Mutations in a minibinder designed against Notchless-like protein

Target, a eukaryotic Notchless-like protein: MRPERLVSGSDDFTLCLYEPSTSKTPITRMTGHVQLVNQVVFSPDGRYILSASFDKSIKLWDGCKGTFLATLRGHVGPVYQVSWSADSRMFVSGSKDSTLKVWDLRTRKLKVDLPGHSDEVFTVDWSPDGSTVVSGGKDRVLKLWRH

Starting binder: MSRRKKERLEVEVNVEDEGVGKPLVQLRVKGIKRITKPVIKKIGDNKYRIILEYIPDDDEEIESIDVDVEGFSEDVVKKLVKVLLRLIDRLERE

The predicted pose of the binder on its target:
Amino acid sequence: MRPERLVSGSDDFTLCLYEPSTSKTPITRMTGHVQLVNQVVFSPDGRYILSASFDKSIKLWDGCKGTFLATLRGHVGPVYQVSWSADSRMFVSGSKDSTLKVWDLRTRKLKVDLPGHSDEVFTVDWSPDGSTVVSGGKDRVLKLWRH
Amino acid sequence: MSRRKKERLEVEVNVEDEGVGKPLVQLRVKGIKRITKPVIKKIGDNKYRIILEYIPDDDEEIESIDVDVEGFSEDVVKKLVKVLLRLIDRLERE
């Protein structure tokens, strides 16, 4: 039984974790990104938060406390979007570097490096059944990838 | 179909046995400025018709195209359409 939590981004490259039923002020201010945060998202189970940034990194945070857990590096360009697998065990990222990367939560390491697109990868998503990753790129192409 | 609407969505199916590195399917989008209404209809076992109402790049009138996809679950088809909408939206802002 857990109160609802929200996470939001700010123009100062920080994120804020809130529990509105308890207070209007944030539980935690989440600092560490050094450029714009393009997306922030809770894991489906609510235990984790991912953030994707123009600083080329993905950061992992505790979903309850908002404390920093890890930085996931590997992209050589801004990370536009991340998406969790439905079981909260993996996530996929899409980047200006034209690649998709699949990451394992438990090890916090890159699991699969996909060649991606011939131009920037704008959007990524994971099917609810876990079988398929979908990506869309600046090259005007949608791709379905087996997982 | 021999209609010019086929040129707006080009589908390529790939089978790769050499491991990770090639998509199962890719869909190239041409000349669509904005999708105004997507509809997914089940037309058979693991077969779906995606019907898109859209505004083309070079016209003001809403046009319609459909694409049939087979071999994917409804969840995958829904995700395909969701990602397509996000992609078109993002491309328009370029």
């Amino acid at each position: 039984m857990r109160p609802e939590r929200l996470v939001s981004g700010s123009d100062d490259f920080t994120l804020c974790l809130y529990e509105p039923s308890t207070s209007k002020t944030p539980i935690t201010r989440m600092t560490g990104h050094v450029q714009l945060v393009n997306q922030v998202v809770f894991s489906p189970d609510g235990r984790y938060i991912l953030s994707a940034s123009f600083d080329k990194s993905i950061k992992l945070w505790d979903g309850c406390k908002g404390t920093f857990l890890a930085t996931l590096r590997g992209h050589v360009g801004p990370v536009y979007q991340v998406s969790w697998s439905a079981d909260s065990r993996m996530f996929v990222s899409g980047s200006k570097d034209s690649t998709l990367k699949v990451w394992d939560l438990r090890t916090r390491k890159l699991k699969v490096d996909l060649p991606g697109h011939s131009d920037e990868v704008f959007t990524v998503d994971w099917s609810p059944d876990g079988s398929t990753v979908v990506s869309g790129g600046k090259d005007r192409v949608l791709k379905l990838w087996r997982h | 179909m021999s209609r010019r609407k086929k040129e707006r969505l080009e589908v390529e199916v790939n089978v790769e046995d050499e491991g990770v590195g090639k998509p199962l399917v890719q869909l190239r989008v041409k000349g669509i400025k904005r999708i105004t209404k997507p509809v997914i209809k089940k037309i058979g076992d693991n077969k779906y018709r995606i019907i898109l109402e859209y505004i083309p790049d070079d016209d003001e009138e809403i046009e319609s195209i459909d694409v049939d996809v087979e071999g994917f679950s409804e969840d995958v088809v829904k995700k395909l359409v969701k990602v397509l909408l996000r992609l078109i939206d993002r491309l328009e802002r370029e």

All structures and outcomes here are computed, with each effect judged from a prediction model's score and none measured in a laboratory.

Design 1. R to H at position 28, in the binder's second strand, scores about the same as the starting sequence, which remains the reference. Both side chains rest against target V141, so this contact does not appear to need the reach or charge of arginine. A hydrogen bond from binder S73 to target D129 disappears without evident cost.

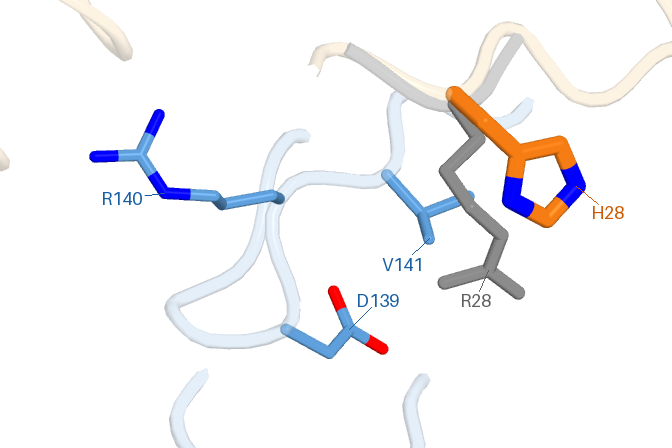
R to H at position 28 beside target R140 and V141, with the old side chain in gray, the new one in orange and target residues in blue. The close-ups each come from a single predicted structure, whose polar contacts are dashed; some don't hold up in repeat predictions, and the text doesn't count them.

Design 2. E to Q at position 94, the binder's last residue, leaves the score essentially unchanged and is not kept. Glutamine still lies against target F122 but, being neutral, loses the salt bridge to target K138. That ion pair probably contributes little at the end of a chain.

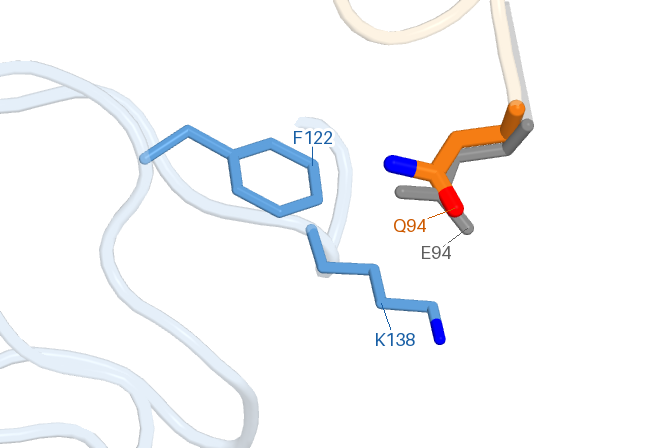
E to Q at position 94, with target F122 and K138.

Design 3. V to A at position 25, in the second strand, is superior by the score and becomes the reference. The backbone hydrogen bond to target L144 persists, while the packing of valine against that residue is lost. The contacts do not explain the gain, although a smaller side chain may let the strand settle more easily against the target.

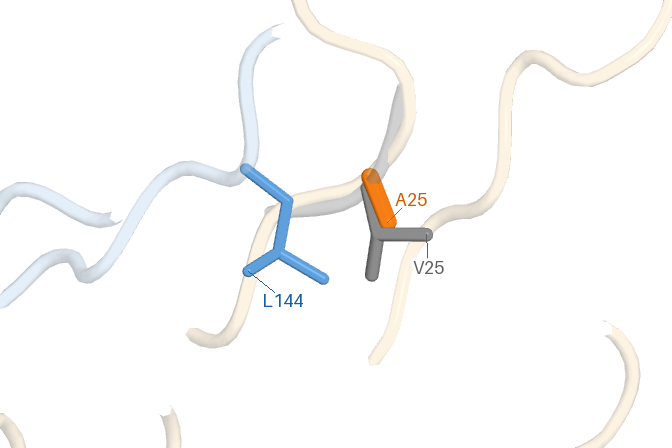
V to A at position 25, with target L144.

Design 4. With L to F at position 27, in the same strand, predicted binding is about level with the reference, which stands. Leucine hydrogen bonds to target L142 through the backbone and packs against it. Phenylalanine keeps the bond but shifts its packing to target L144, suggesting that this nonpolar patch has room for a larger hydrophobic group.

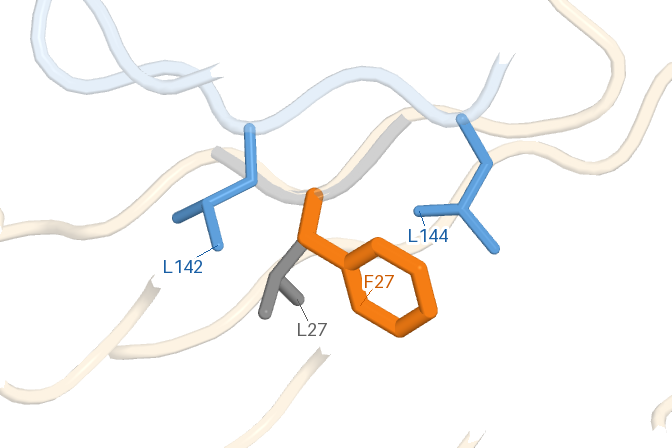
L to F at position 27, with target L142 and L144.

Design 5. E to D at the terminal position 94 makes no appreciable difference to the score and is set aside. Glutamate in the reference leans on target F122, whereas the shorter aspartate only grazes F122 and K138. The terminal contact thus seems dispensable.

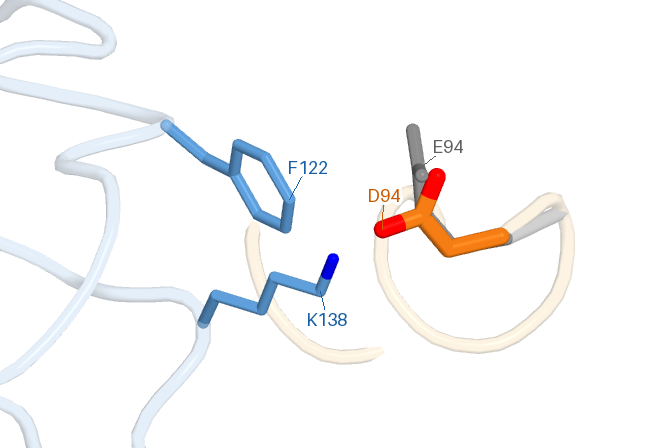
E to D at position 94, with target F122 and K138.

Design 6. L to G at position 87, in the binder's second helix, is expected to give a much weaker binder and is discarded. Leucine fits against target G136, G137, R140 and L142, where the two glycines leave room for a bulky partner. Glycine at position 87 gives up these contacts and scarcely reaches target F122 and T123. An unfilled space and a more flexible helix are likely causes, and a new salt bridge from binder D17 to target R146 does not compensate.

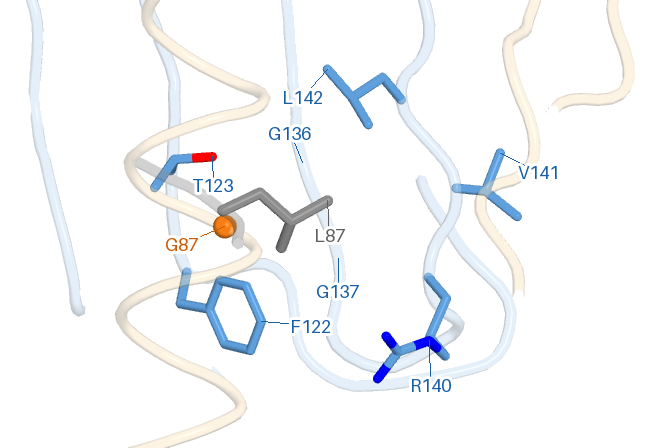
L to G at position 87, with target F122, T123, G136, G137, R140 and L142.

Design 7. K to E at position 22, in the loop before the second strand, is neither superior nor inferior by the score, and the reference is retained. Either residue only brushes target W145, which is probably why reversing the charge matters so little.

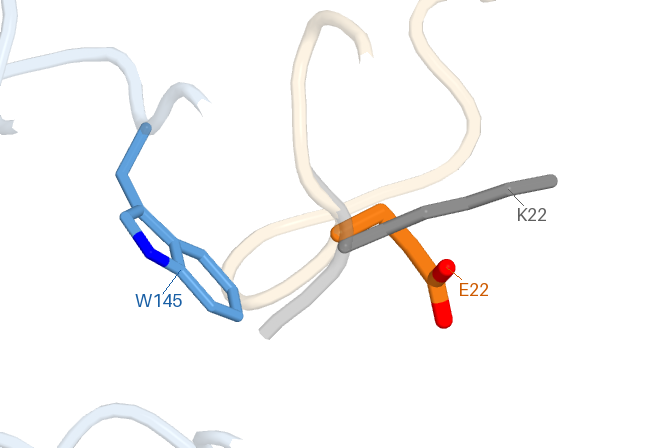
K to E at position 22, with target W145.

Design 8. For P to Y at position 23, in the same loop, the score is comparable to that of the reference, so proline stays. Both rings lie against target K143 and W145. The larger aromatic side chain is accommodated but finds no additional partner.

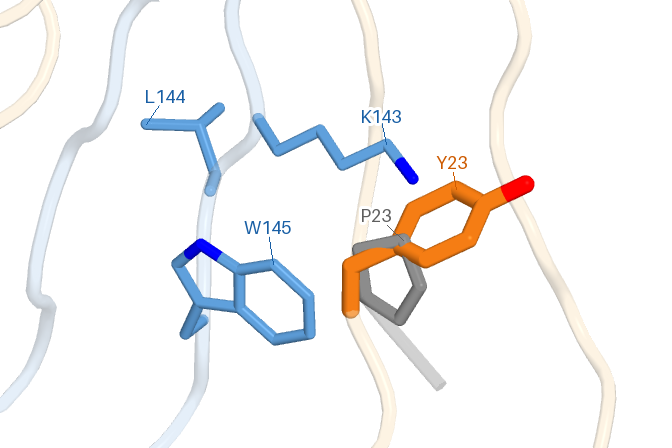
P to Y at position 23, with target K143, L144 and W145.

Design 9. L to E at position 84, in the second helix, is far inferior by the score and is dropped. Glutamate still contacts target L142, as leucine does, but places a carboxylate against a hydrocarbon side chain. The cost of removing that charge from water plausibly accounts for the decline, even though the contact itself survives.

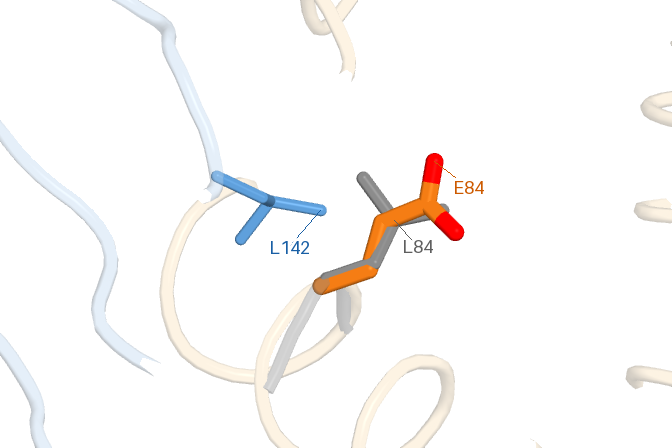
L to E at position 84, with target L142.

Design 10. L to H at position 27, in the second strand, yields what is expected to be a much weaker binder, and leucine is retained. Histidine makes no stable contact with the target, losing both the packing and the backbone hydrogen bond to target L142. Binder P23 also parts from target K143. Since phenylalanine is tolerated here, the polarity of histidine is a likelier cause than its ring shape.

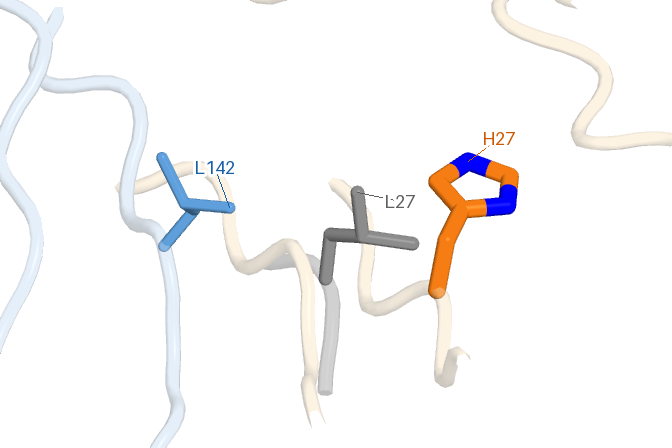
L to H at position 27, with target L142.

Design 11. R to Y at position 90, late in the second helix, is inferior to the reference by the score and is not adopted. Both residues pack against target F122, but with tyrosine present, binder L91 loses its own contact with that ring. The rigid aromatic group may interfere with its neighbor's packing, and the return of the salt bridge between binder E94 and target K138 does not offset the loss.

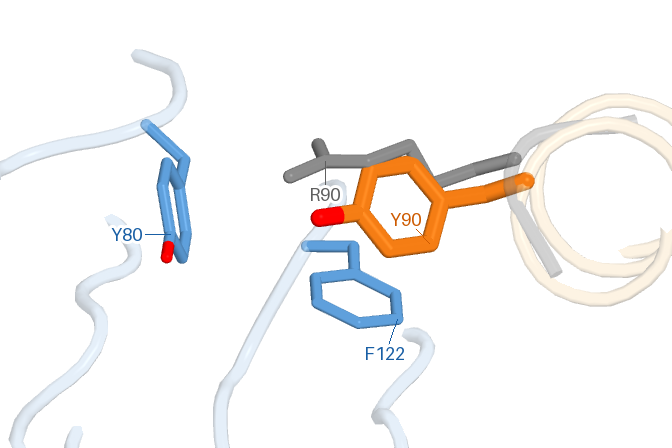
R to Y at position 90, with target Y80 and F122.

Design 12. The score barely moves with V to Q at position 83, in the second helix, and the reference is unchanged. Valine packs against target V134 and L142. Glutamine keeps V134, leaves L142 and forms hydrogen bonds to target T123 and D125. Binder R86 meanwhile loses its hydrogen bond and salt bridge to those same two residues, so the new polar contacts may simply replace the old ones.

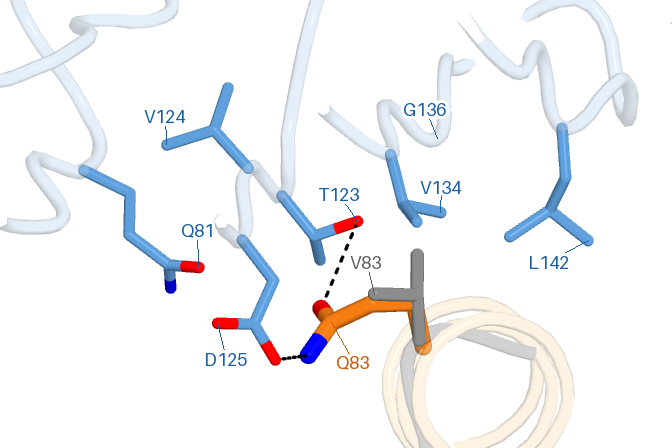
V to Q at position 83, with target T123, D125, V134 and L142.

Design 13. E to I at the terminal position 94 is on a par with the reference by the score and is not carried forward. Isoleucine keeps the contact with target F122 and adds packing against target K138. Acidic, neutral polar and hydrophobic residues thus perform alike at this end of the binder.

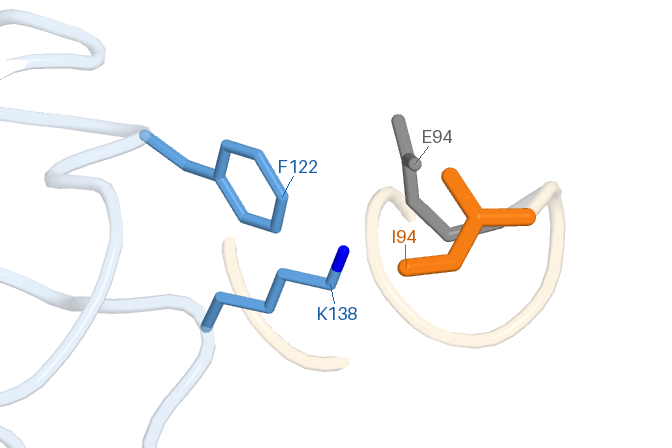
E to I at position 94, with target F122 and K138.

Design 14. L to M at position 80, in the second helix, is expected to bind about as well as the reference, which is kept. Packing at this position moves from target L142 to L144, and binder L27 and L87 also lose contact with L142. Binder L24 gains a contact with target L144. The flexible, nonpolar methionine apparently rearranges the hydrophobic cluster without net benefit.

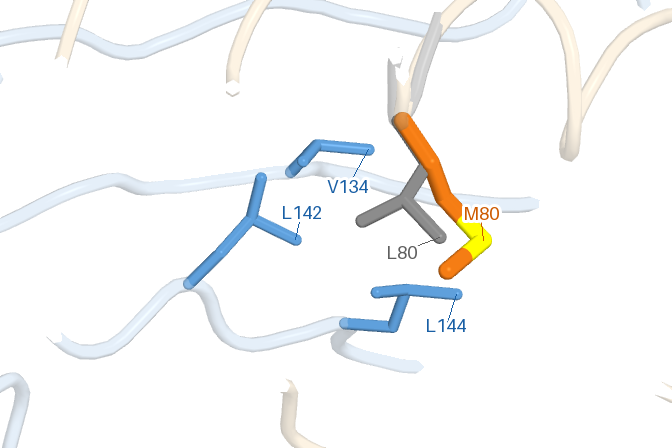
L to M at position 80, with target V134, L142 and L144.

Design 15. K to Q at loop position 22 has no clear effect on the score, so lysine remains. Glutamine, like lysine and glutamate, makes only a glancing contact with target W145, consistent with a peripheral site that is indifferent to charge.

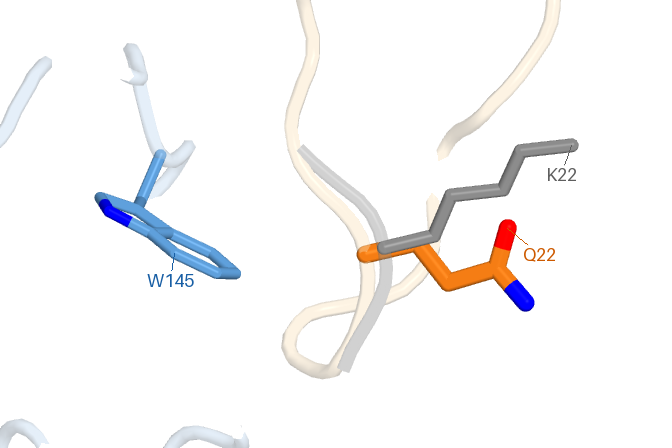
K to Q at position 22, with target W145.

Design 16. L to W at position 91, near the end of the second helix, is expected to produce a weaker binder and is not retained. Leucine sits among target F122, K138 and R140. Tryptophan keeps F122 and R140 and adds a hydrogen bond to the backbone of target G137, but loses K138. Binder L87 also gives up target G137 and picks up T123, suggesting that the bulky indole pushes it from a favorable position.

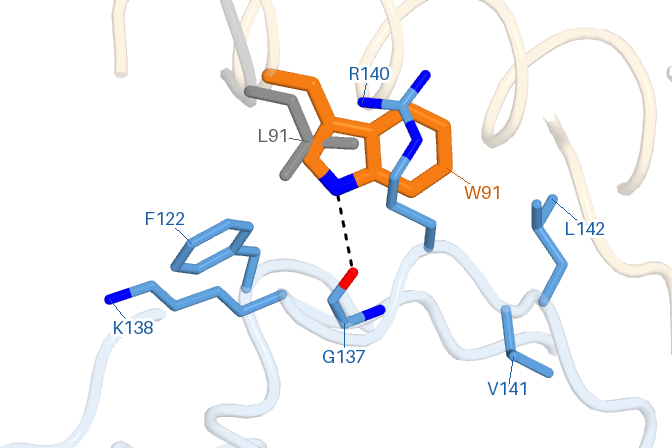
L to W at position 91, with target F122, G137, K138 and R140.

Design 17. K to N at position 79, in the second helix, roughly ties with the reference and does not replace it. Lysine runs along target D125, W126, S127 and V134 and forms a salt bridge with D125. The shorter asparagine touches only D125 and S127 but hydrogen bonds to the D125 backbone. This bond, with some repacking of binder D75 and V76, may make up for the lost ion pair.

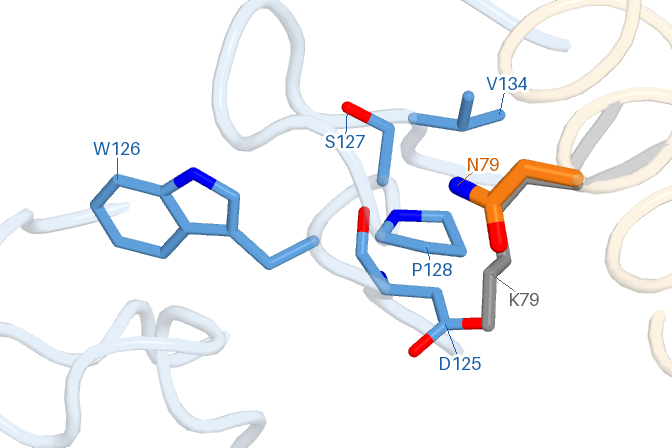
K to N at position 79, with target D125, W126, S127 and V134.

Design 18. Q to I at position 26, in the second strand, is superior by the score and becomes the reference. Glutamine packs against target V141 and K143, whereas isoleucine only skims these residues and L142. Binder L24 and V76 both gain packing against target L144, while binder R28 leaves target V141. The benefit is therefore probably indirect: beta-branched isoleucine favors an extended backbone and may hold the strand in a better position.

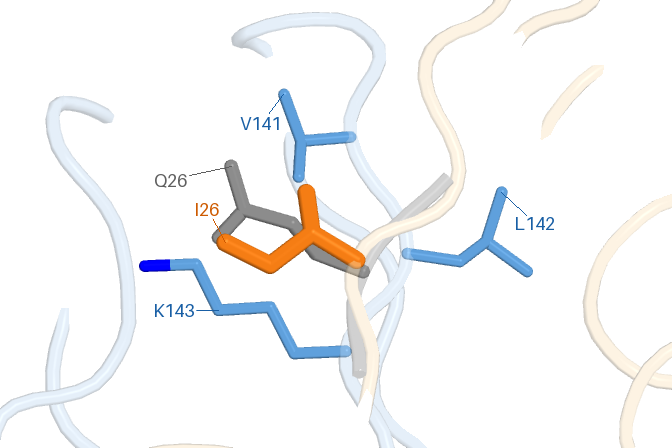
Q to I at position 26, with target V141, L142 and K143.

The best design overall is design 18, which carries V to A at position 25 and Q to I at position 26. It is expected to be a much stronger binder than the starting sequence, and its interface is predicted with confidence.

Final binder: MSRRKKERLEVEVNVEDEGVGKPLAILRVKGIKRITKPVIKKIGDNKYRIILEYIPDDDEEIESIDVDVEGFSEDVVKKLVKVLLRLIDRLERE

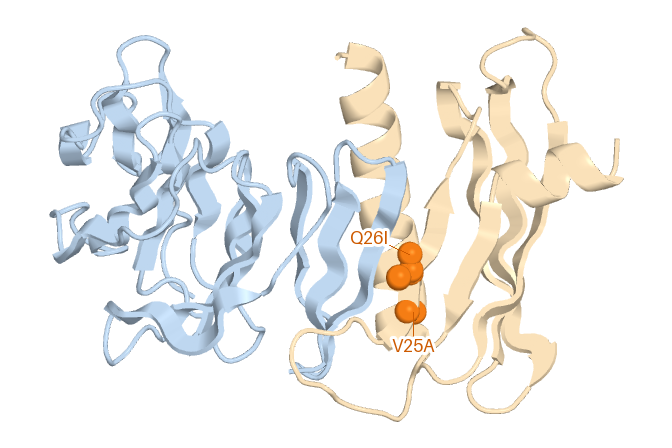
The final complex, with the target in pale blue, the binder in pale orange and the side chains that differ from the start as orange spheres.

The predictions favor a binder that pairs a strand with the target and lays a helix alongside it. Binder L24, A25, L27 and V29 supply backbone hydrogen bonds to target L144, L142 and R140. Within this strand, the preferred side chains are small alanine at position 25, beta-branched isoleucine at position 26 and a hydrophobic residue, leucine or phenylalanine, at position 27.

On the helix, the predictions favor nonpolar residues at positions 80 and 84 against target L142 and L144, and leucine at position 87 over target G136 and G137. Binder R90 and L91 suit the region around target F122 better than the aromatic replacements tested. Binder K79 and R86 pair with target D125, although either salt bridge can be lost when another hydrogen bond to D125 forms, as with asparagine at position 79 or glutamine at position 83. Positions 22, 23, 28 and 94 accept every substitution tried. The changes most strongly disfavored are histidine at position 27, glutamate at position 84 and glycine at position 87, which bring polarity to the surface around target L142 or leave it uncovered.